The target is the IrrE N-terminal-like domain-containing protein from Nocardioides.

Target sequence: MVSRWNPWRAVARRPDVTVVFDDPGEGNVGILDLRTRTITLCPTLLQDERRSTLTHELVHLERGSPCAPGDWEEREVARIAAGRIIPLPALVEAVKWSDHLEEQALELWVDEDTVRVRLRHLTDRERAELSQARAARDGLETSDGPTLAP

Starting nanobody, numbered sequentially along the chain: QVQLQQSGGGLVQAGGSLRLSCAASGRISGSVSIGWFRQAPGKEREFVGGIRWRGDLTTYADSVRGRFTISRDDAKATVYLQMNSLKPEDTAVYYCATIRVSITSSGRKLTPIWGQGTQVTVSS

Backbone model:
Amino acid sequence: MVSRWNPWRAVARRPDVTVVFDDPGEGNVGILDLRTRTITLCPTLLQDERRSTLTHELVHLERGSPCAPGDWEEREVARIAAGRIIPLPALVEAVKWSDHLEEQALELWVDEDTVRVRLRHLTDRERAELSQARAARDGLETSDGPTLAP
Amino acid sequence: QVQLQQSGGGLVQAGGSLRLSCAASGRISGSVSIGWFRQAPGKEREFVGGIRWRGDLTTYADSVRGRFTISRDDAKATVYLQMNSLKPEDTAVYYCATIRVSITSSGRKLTPIWGQGTQVTVSS
């Protein structure tokens, strides 16, 4: 139901960028080569993990991250990517559906760690909106029984 | 901590079939996958295919698509690799592993837990 930004559509609008499926090496699930503008995604990934990883590499591309970037850059990219692939309206619907991270990740079509990063970096306004959504769900559950999907 | 115990394997003639098993002990998140990998002598380990721990979502390497099938028995916490139409080039040590993406300070990484390995030999 919730319309969302799509990393596959975003990369399709960049004819200078190539996506390949191969082992990125060194335990990585994705890597960007800025010189060839090639994003390599690990073939072991399922669609939710591919969406999350592609978004991460697209953020590296936008920022011009160096090869093997430091901890600060990786942390910033993770924060930005999580916010991009999980807009607040989608996050609100996911938490109304469930408090379990696994179920939120499945609903959002991203990996669990991407949801975890998103939740770690809420603004005060976003935190208040999630609190209100949970309270409304719990009020409905209290008066009408188990929580139902929206 | 999760442990993976493998079974199955052995010697089979080309064109034959084998089924490998990977039994999990401990808790695995439903958003994690169990993957199969193989390593032939003198070669690097390669991905064969995987299945989501919860649900029926699967993926396969091109070299095995249509010949290998991954399934899961939830009651036994066991993932299977059914290998049909086996070829001599399928000869390898086969491993199962968890496939979990973690966001670390050095990027997005796989943090697998490996099974012990099972030899498959396909004779011509």

All structures and effects on binding described here are computed predictions, not laboratory measurements.

## Variant 1: L110M

L110M, in the binder's CDR3, comes out about level with the starting design in the prediction. Leu110 rests against target Val29, whereas methionine leans on Thr44, and both keep a backbone hydrogen bond to target Gly27. Trading one modest packing contact for another appears to change little.

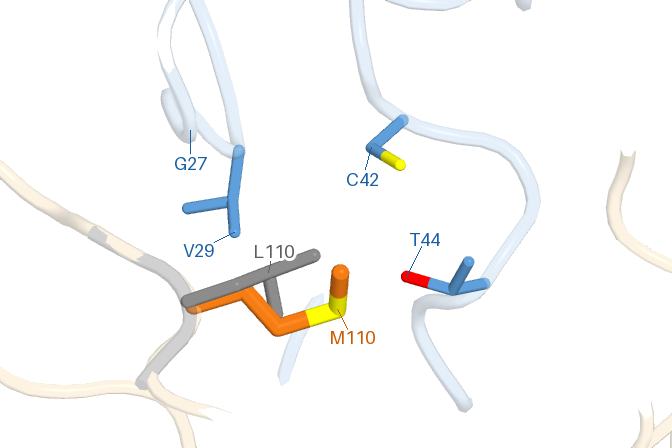
L110M near target Gly27, Val29 and Thr44, with the old side chain gray, the new one orange and target residues blue. Each close-up shows one of several predicted models, with close polar atoms joined by dashes; the text follows the consensus of the predictions, so the two can differ.

## Variant 2: G107H and R108N

With G107H and R108N in CDR3, the variant falls far behind in the prediction. Binder Arg108 lies against target Ser52, Thr53 and His56, hydrogen-bonds to Thr53, Thr114 and the Val29 backbone, and forms a salt bridge with Asp111. The short, neutral asparagine only grazes target Gly27 and Asn28. Binder His107 gains a hydrogen bond to the target's Gly30 backbone, but the pose shifts. Losing arginine's network is the likely cause, although neither mutation is tested alone.

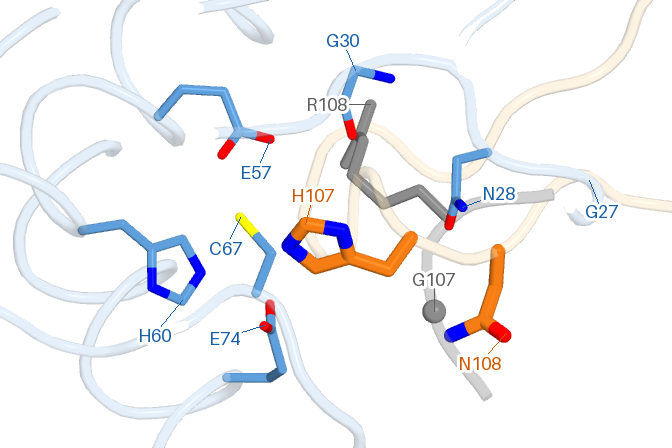
G107H and R108N near target Gly27, Asn28 and Gly30, with the old binder laid onto the new pose.

## Variant 3: S29R

The CDR1 mutation S29R comes out behind in the prediction. Serine hydrogen-bonds to target Glu112, while arginine forms a salt bridge with it and also touches Glu102. Elsewhere, binder Arg100 pairs with target Asp113 and binder Ile103 leaves target Val117. These contacts do not readily explain the setback, so extra salt bridges are no guarantee of a gain.

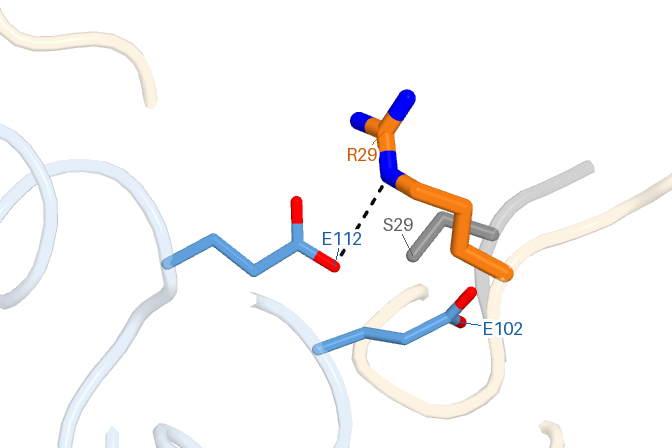
S29R beside target Glu102 and Glu112.

## Variant 4: S33F

S33F, also in CDR1, lands far behind in the prediction. Serine just brushes target Leu46, and phenylalanine finds no lasting contact. Packing is also lost between binder Ser31 and target Glu112, binder Thr59 and target Leu46, and binder Ile99 and target Thr44. The ring probably takes up too much room for its neighbors to sit properly.

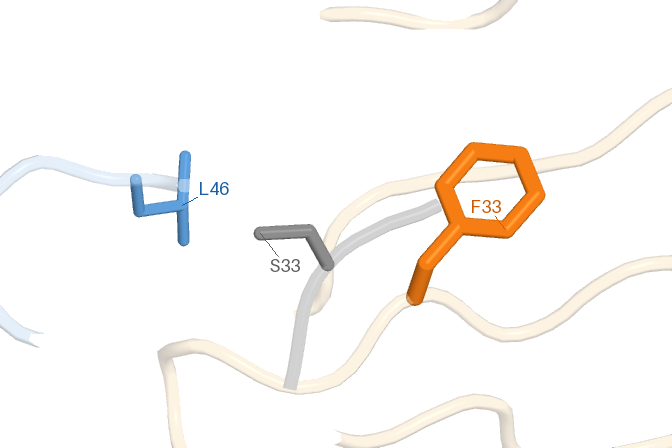
S33F near target Leu46.

## Variant 5: T59F and V101S

Pairing T59F in CDR2 with V101S in CDR3 puts the variant far behind in the prediction. Binder Thr59 normally meets target Leu46, and binder Val101 nestles against target Val29 and Glu49. The variant has no reliable placement on the target, so its contacts cannot be read. Added bulk at 59, lost hydrophobic surface at 101, or both could be responsible.

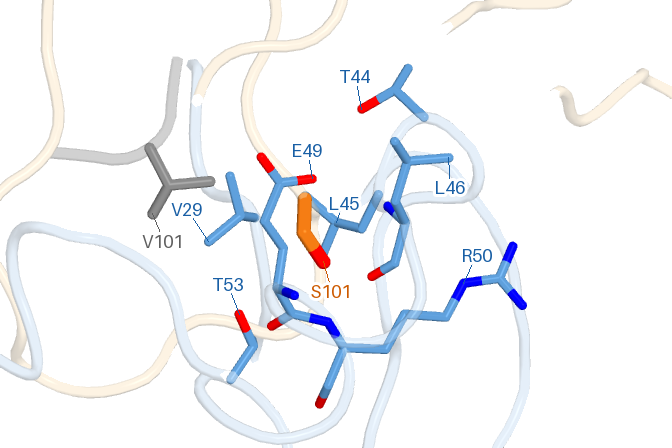
V101S near target Val29 and Glu49, with the variant laid onto the earlier design's pose.

## Variant 6: R54E

In the prediction, the CDR2 mutation R54E comes out behind. Arginine forms salt bridges with target Glu102 and Glu103, whereas glutamate puts a negative charge close to Glu102. Turning attraction into repulsion at this acidic patch plausibly explains the result.

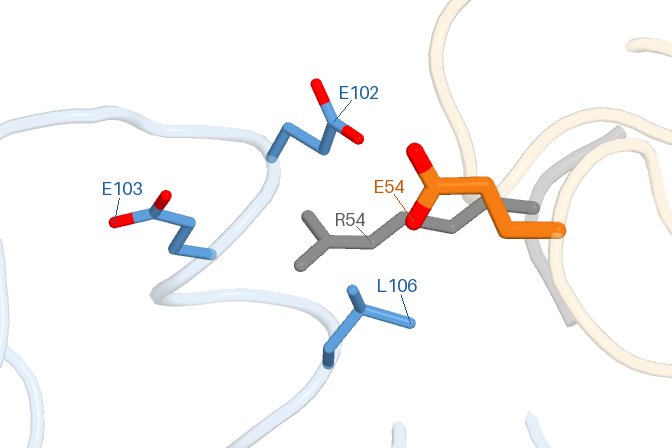
R54E beside target Glu102 and Glu103.

## Variant 7: L110F

L110F finishes behind the best design so far in the prediction. Phenylalanine keeps the backbone bond to target Gly27 but gives up leucine's contact with Val29. Binder Arg52 and Thr59 also come away from target Leu46, and binder Ile103 from target Val117. A rigid ring seems to fit here less well than leucine or the flexible methionine.

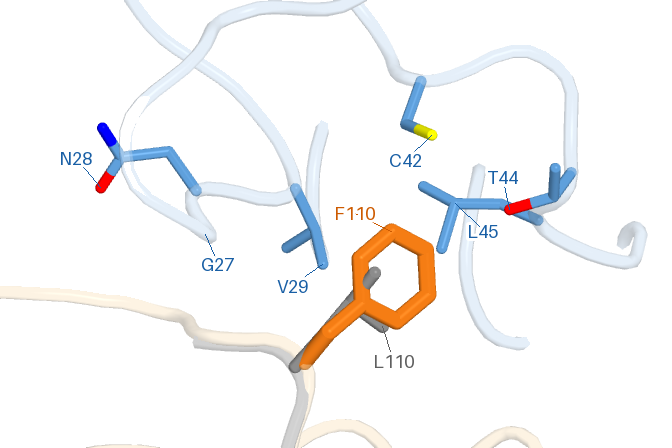
L110F near target Gly27 and Val29.

## Variant 8: I99K and S102N

Together, I99K and S102N in CDR3 come out far behind in the prediction. Binder Ile99 sits against target Thr44, while binder Ser102 only skims target Asp113. After the mutations, no trustworthy pose emerges. Placing a charge at a hydrophobic contact may be costly, but its effect cannot be separated from that of S102N.

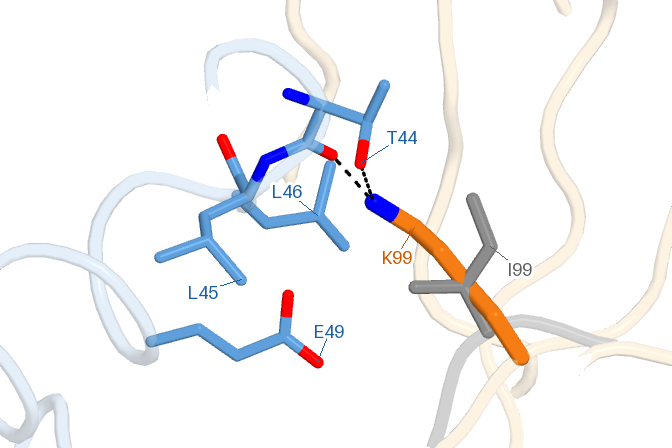
I99K near target Thr44, Leu45 and Leu46.

## Variant 9: T58S and L110N

The combination of T58S in CDR2 and L110N comes out ahead in the prediction and becomes the best design so far. Binder Ser58 grazes target Leu46, where threonine had no steady contact. Binder Asn110 retains the backbone bond to target Gly27 but loses Val29. Binder Arg52 gains a salt bridge with target Glu49, though that also appears in variants 1 and 2, which bring no improvement. The contacts leave the gain unexplained, and neither mutation can be credited alone.

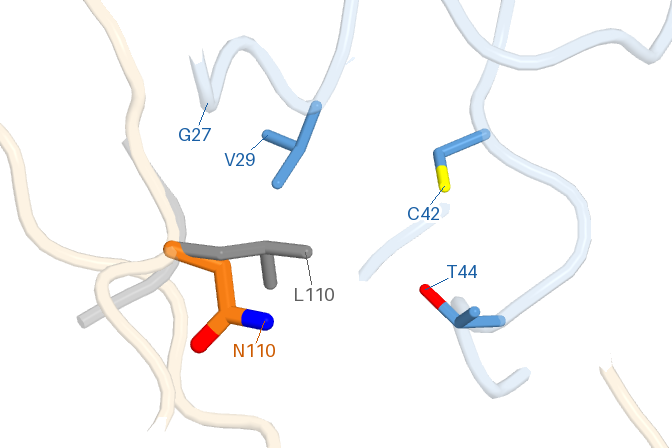
L110N near target Gly27, Val29 and Thr44.

## Variant 10: N110Q

N110Q moves the design further ahead in the prediction and is carried forward with Ser58. Glutamine, longer by a methylene group, keeps the backbone bond to target Gly27, restores packing against Val29 and hydrogen-bonds to Thr44. Binder Thr59 also gains a hydrogen bond to target Arg50, while binder Val101 loses touch with target Asp111. The extra reach probably lets glutamine combine leucine-like packing with a polar bond.

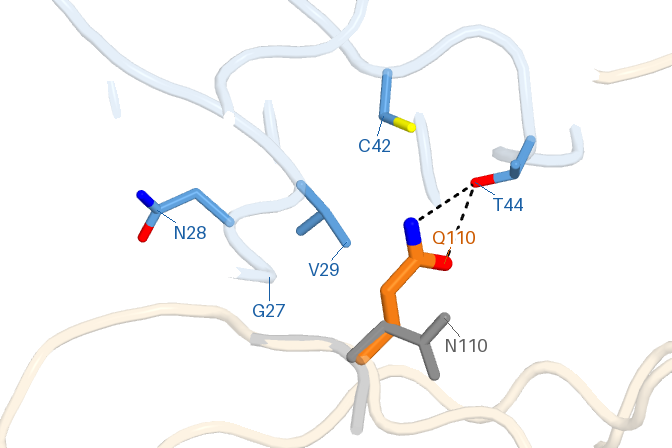
N110Q beside target Gly27, Val29 and Thr44.

## Variant 11: P112L

With P112L in CDR3, the variant comes out ahead in the prediction and is the new best design so far. Neither proline nor leucine makes steady contact with the target, but binder Ser33 now settles against target Leu46. The effect is presumably indirect, perhaps because removing proline's backbone constraint lets the loops adjust.

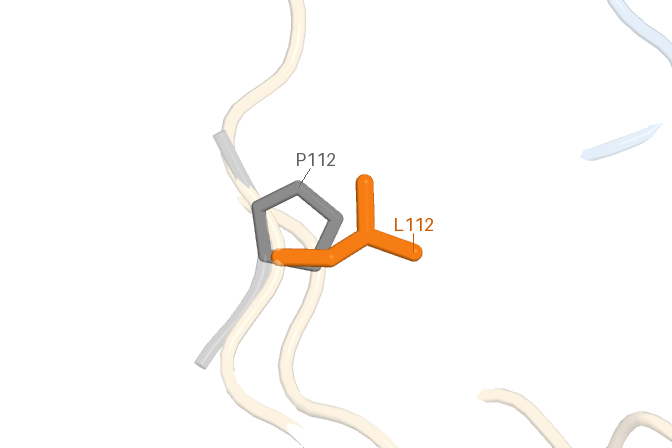
P112L, with no target residue close enough to be drawn.

## Variant 12: I99M

The prediction puts I99M roughly even with the best design so far, so isoleucine stays. Both side chains lie against target Thr44, although binder Lys109 loses its packing with target Gly27. The site seems to accept either a branched or an unbranched hydrophobic residue of this size.

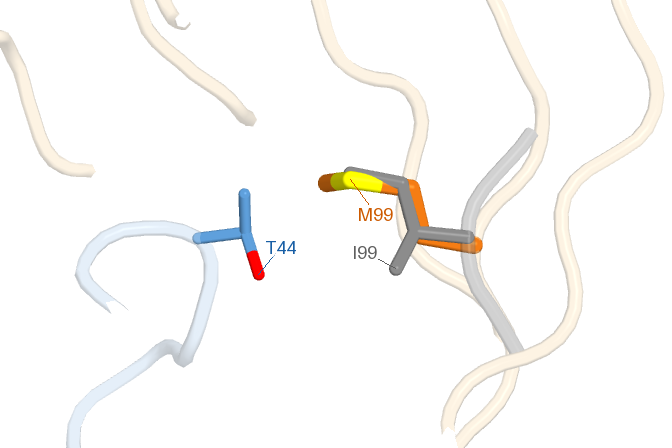
I99M beside target Thr44.

## Variant 13: S58P

S58P drops behind in the prediction. Serine's light touch on target Leu46 disappears, binder Leu57 leaves target Leu46 and Asp48, and binder Thr59 leaves Leu46 too. Proline restricts the backbone and lacks an amide hydrogen, so it probably distorts the stretch that presents these neighbors.

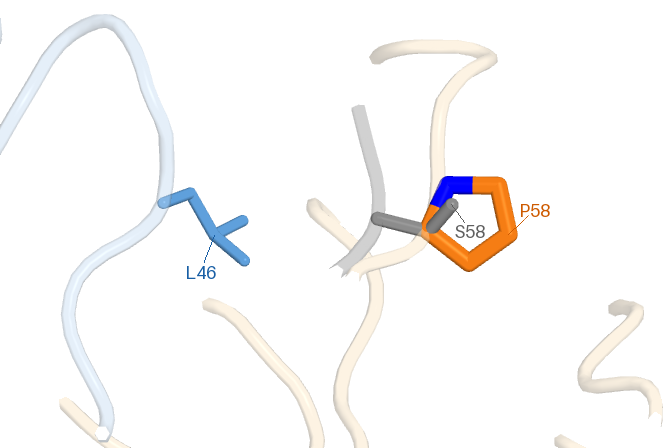
S58P near target Leu46.

## Variant 14: R52K and S58L

R52K and S58L, both in CDR2, make little difference in the prediction and are not kept. Like arginine, binder Lys52 rests against target Leu46 and forms salt bridges with Asp48 and Glu49. Binder Leu58, like serine, only brushes Leu46, and binder Lys109 loses its packing with target Gly27. The pair suggests that either long, positive residue serves at 52, and that 58 has room for a larger side chain.

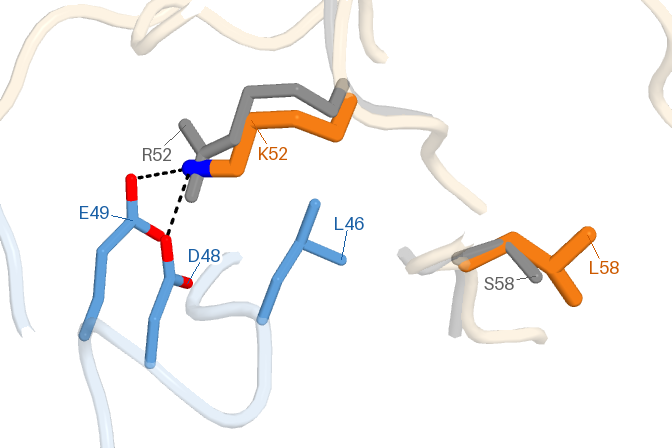
R52K and S58L near target Leu46, Asp48 and Glu49.

## Variant 15: Q110R

Q110R comes out about level in the prediction, and glutamine remains. Arginine keeps the contacts with target Gly27 and Val29, touches Cys42, and exchanges the Thr44 hydrogen bond for a salt bridge with Asp23. Binder Arg54 regains its pairing with target Glu102, while binder Lys109 stops packing against Gly27. Gains and losses appear to cancel.

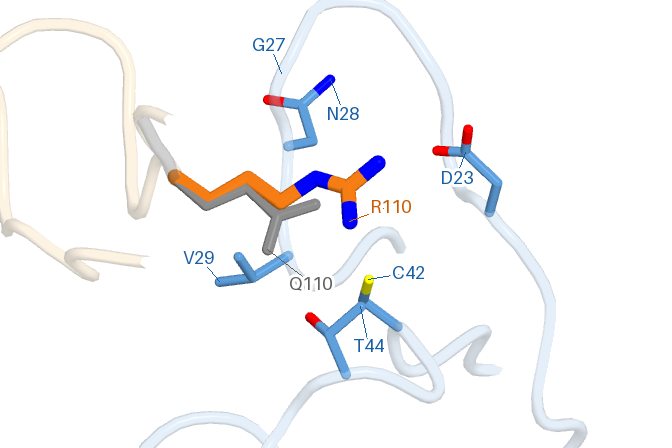
Q110R near target Asp23, Val29, Cys42 and Thr44.

## Variant 16: S106T

For S106T in CDR3, the prediction is essentially unchanged, so serine is retained. Both residues make only glancing contact with target Glu74, and the added methyl group seems to find nothing useful to touch.

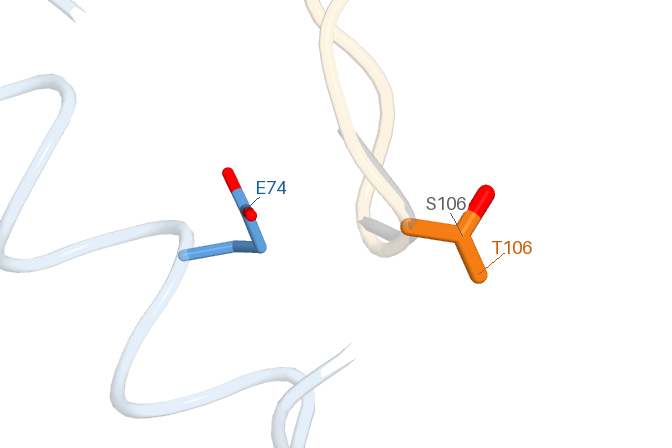
S106T near target Glu74.

## What the target wants

The best design overall is variant 11, which carries T58S, L110Q and P112L. It comes out far ahead of the start in the prediction, with a confidently modelled interface.

Final sequence: QVQLQQSGGGLVQAGGSLRLSCAASGRISGSVSIGWFRQAPGKEREFVGGIRWRGDLSTYADSVRGRFTISRDDAKATVYLQMNSLKPEDTAVYYCATIRVSITSSGRKQTLIWGQGTQVTVSS

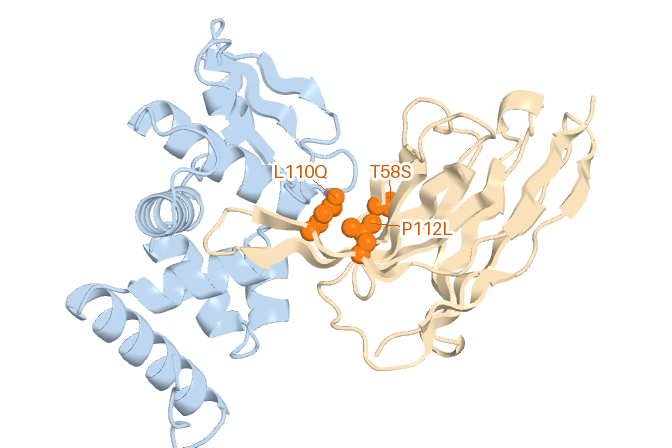
The final complex, with the target pale blue, the binder pale orange and side chains that differ from the start shown as orange spheres.

The predictions favor a binder whose CDR3 follows the target loop from Glu26 to Val29, with backbone hydrogen bonds from binder residues 108 and 110 and further contacts from Lys109. Binder Arg108 appears central, reaching target Thr53, Asp111 and Thr114. Position 110 does best with a long, flexible, polar side chain, either glutamine or arginine, and leucine is preferred to proline at 112.

Around target Pro43, Thr44 and Leu46, the favored design uses the binder's framework residues Phe37 and Phe47, a small Ser33, Leu57, Thr59 and an isoleucine or methionine at 99. Binder Val101 covers target Val29 and Glu49, while binder Ile103 meets target Asp113. A long, positive side chain at binder position 52 complements target Asp48 and Glu49.

The predictions argue against phenylalanine at binder positions 33 and 110, proline at 58, glutamate at 54 and arginine at 29. Replacing Arg108, enlarging Thr59 or making positions 99 and 101 polar also looks risky, though that evidence comes only from paired mutations.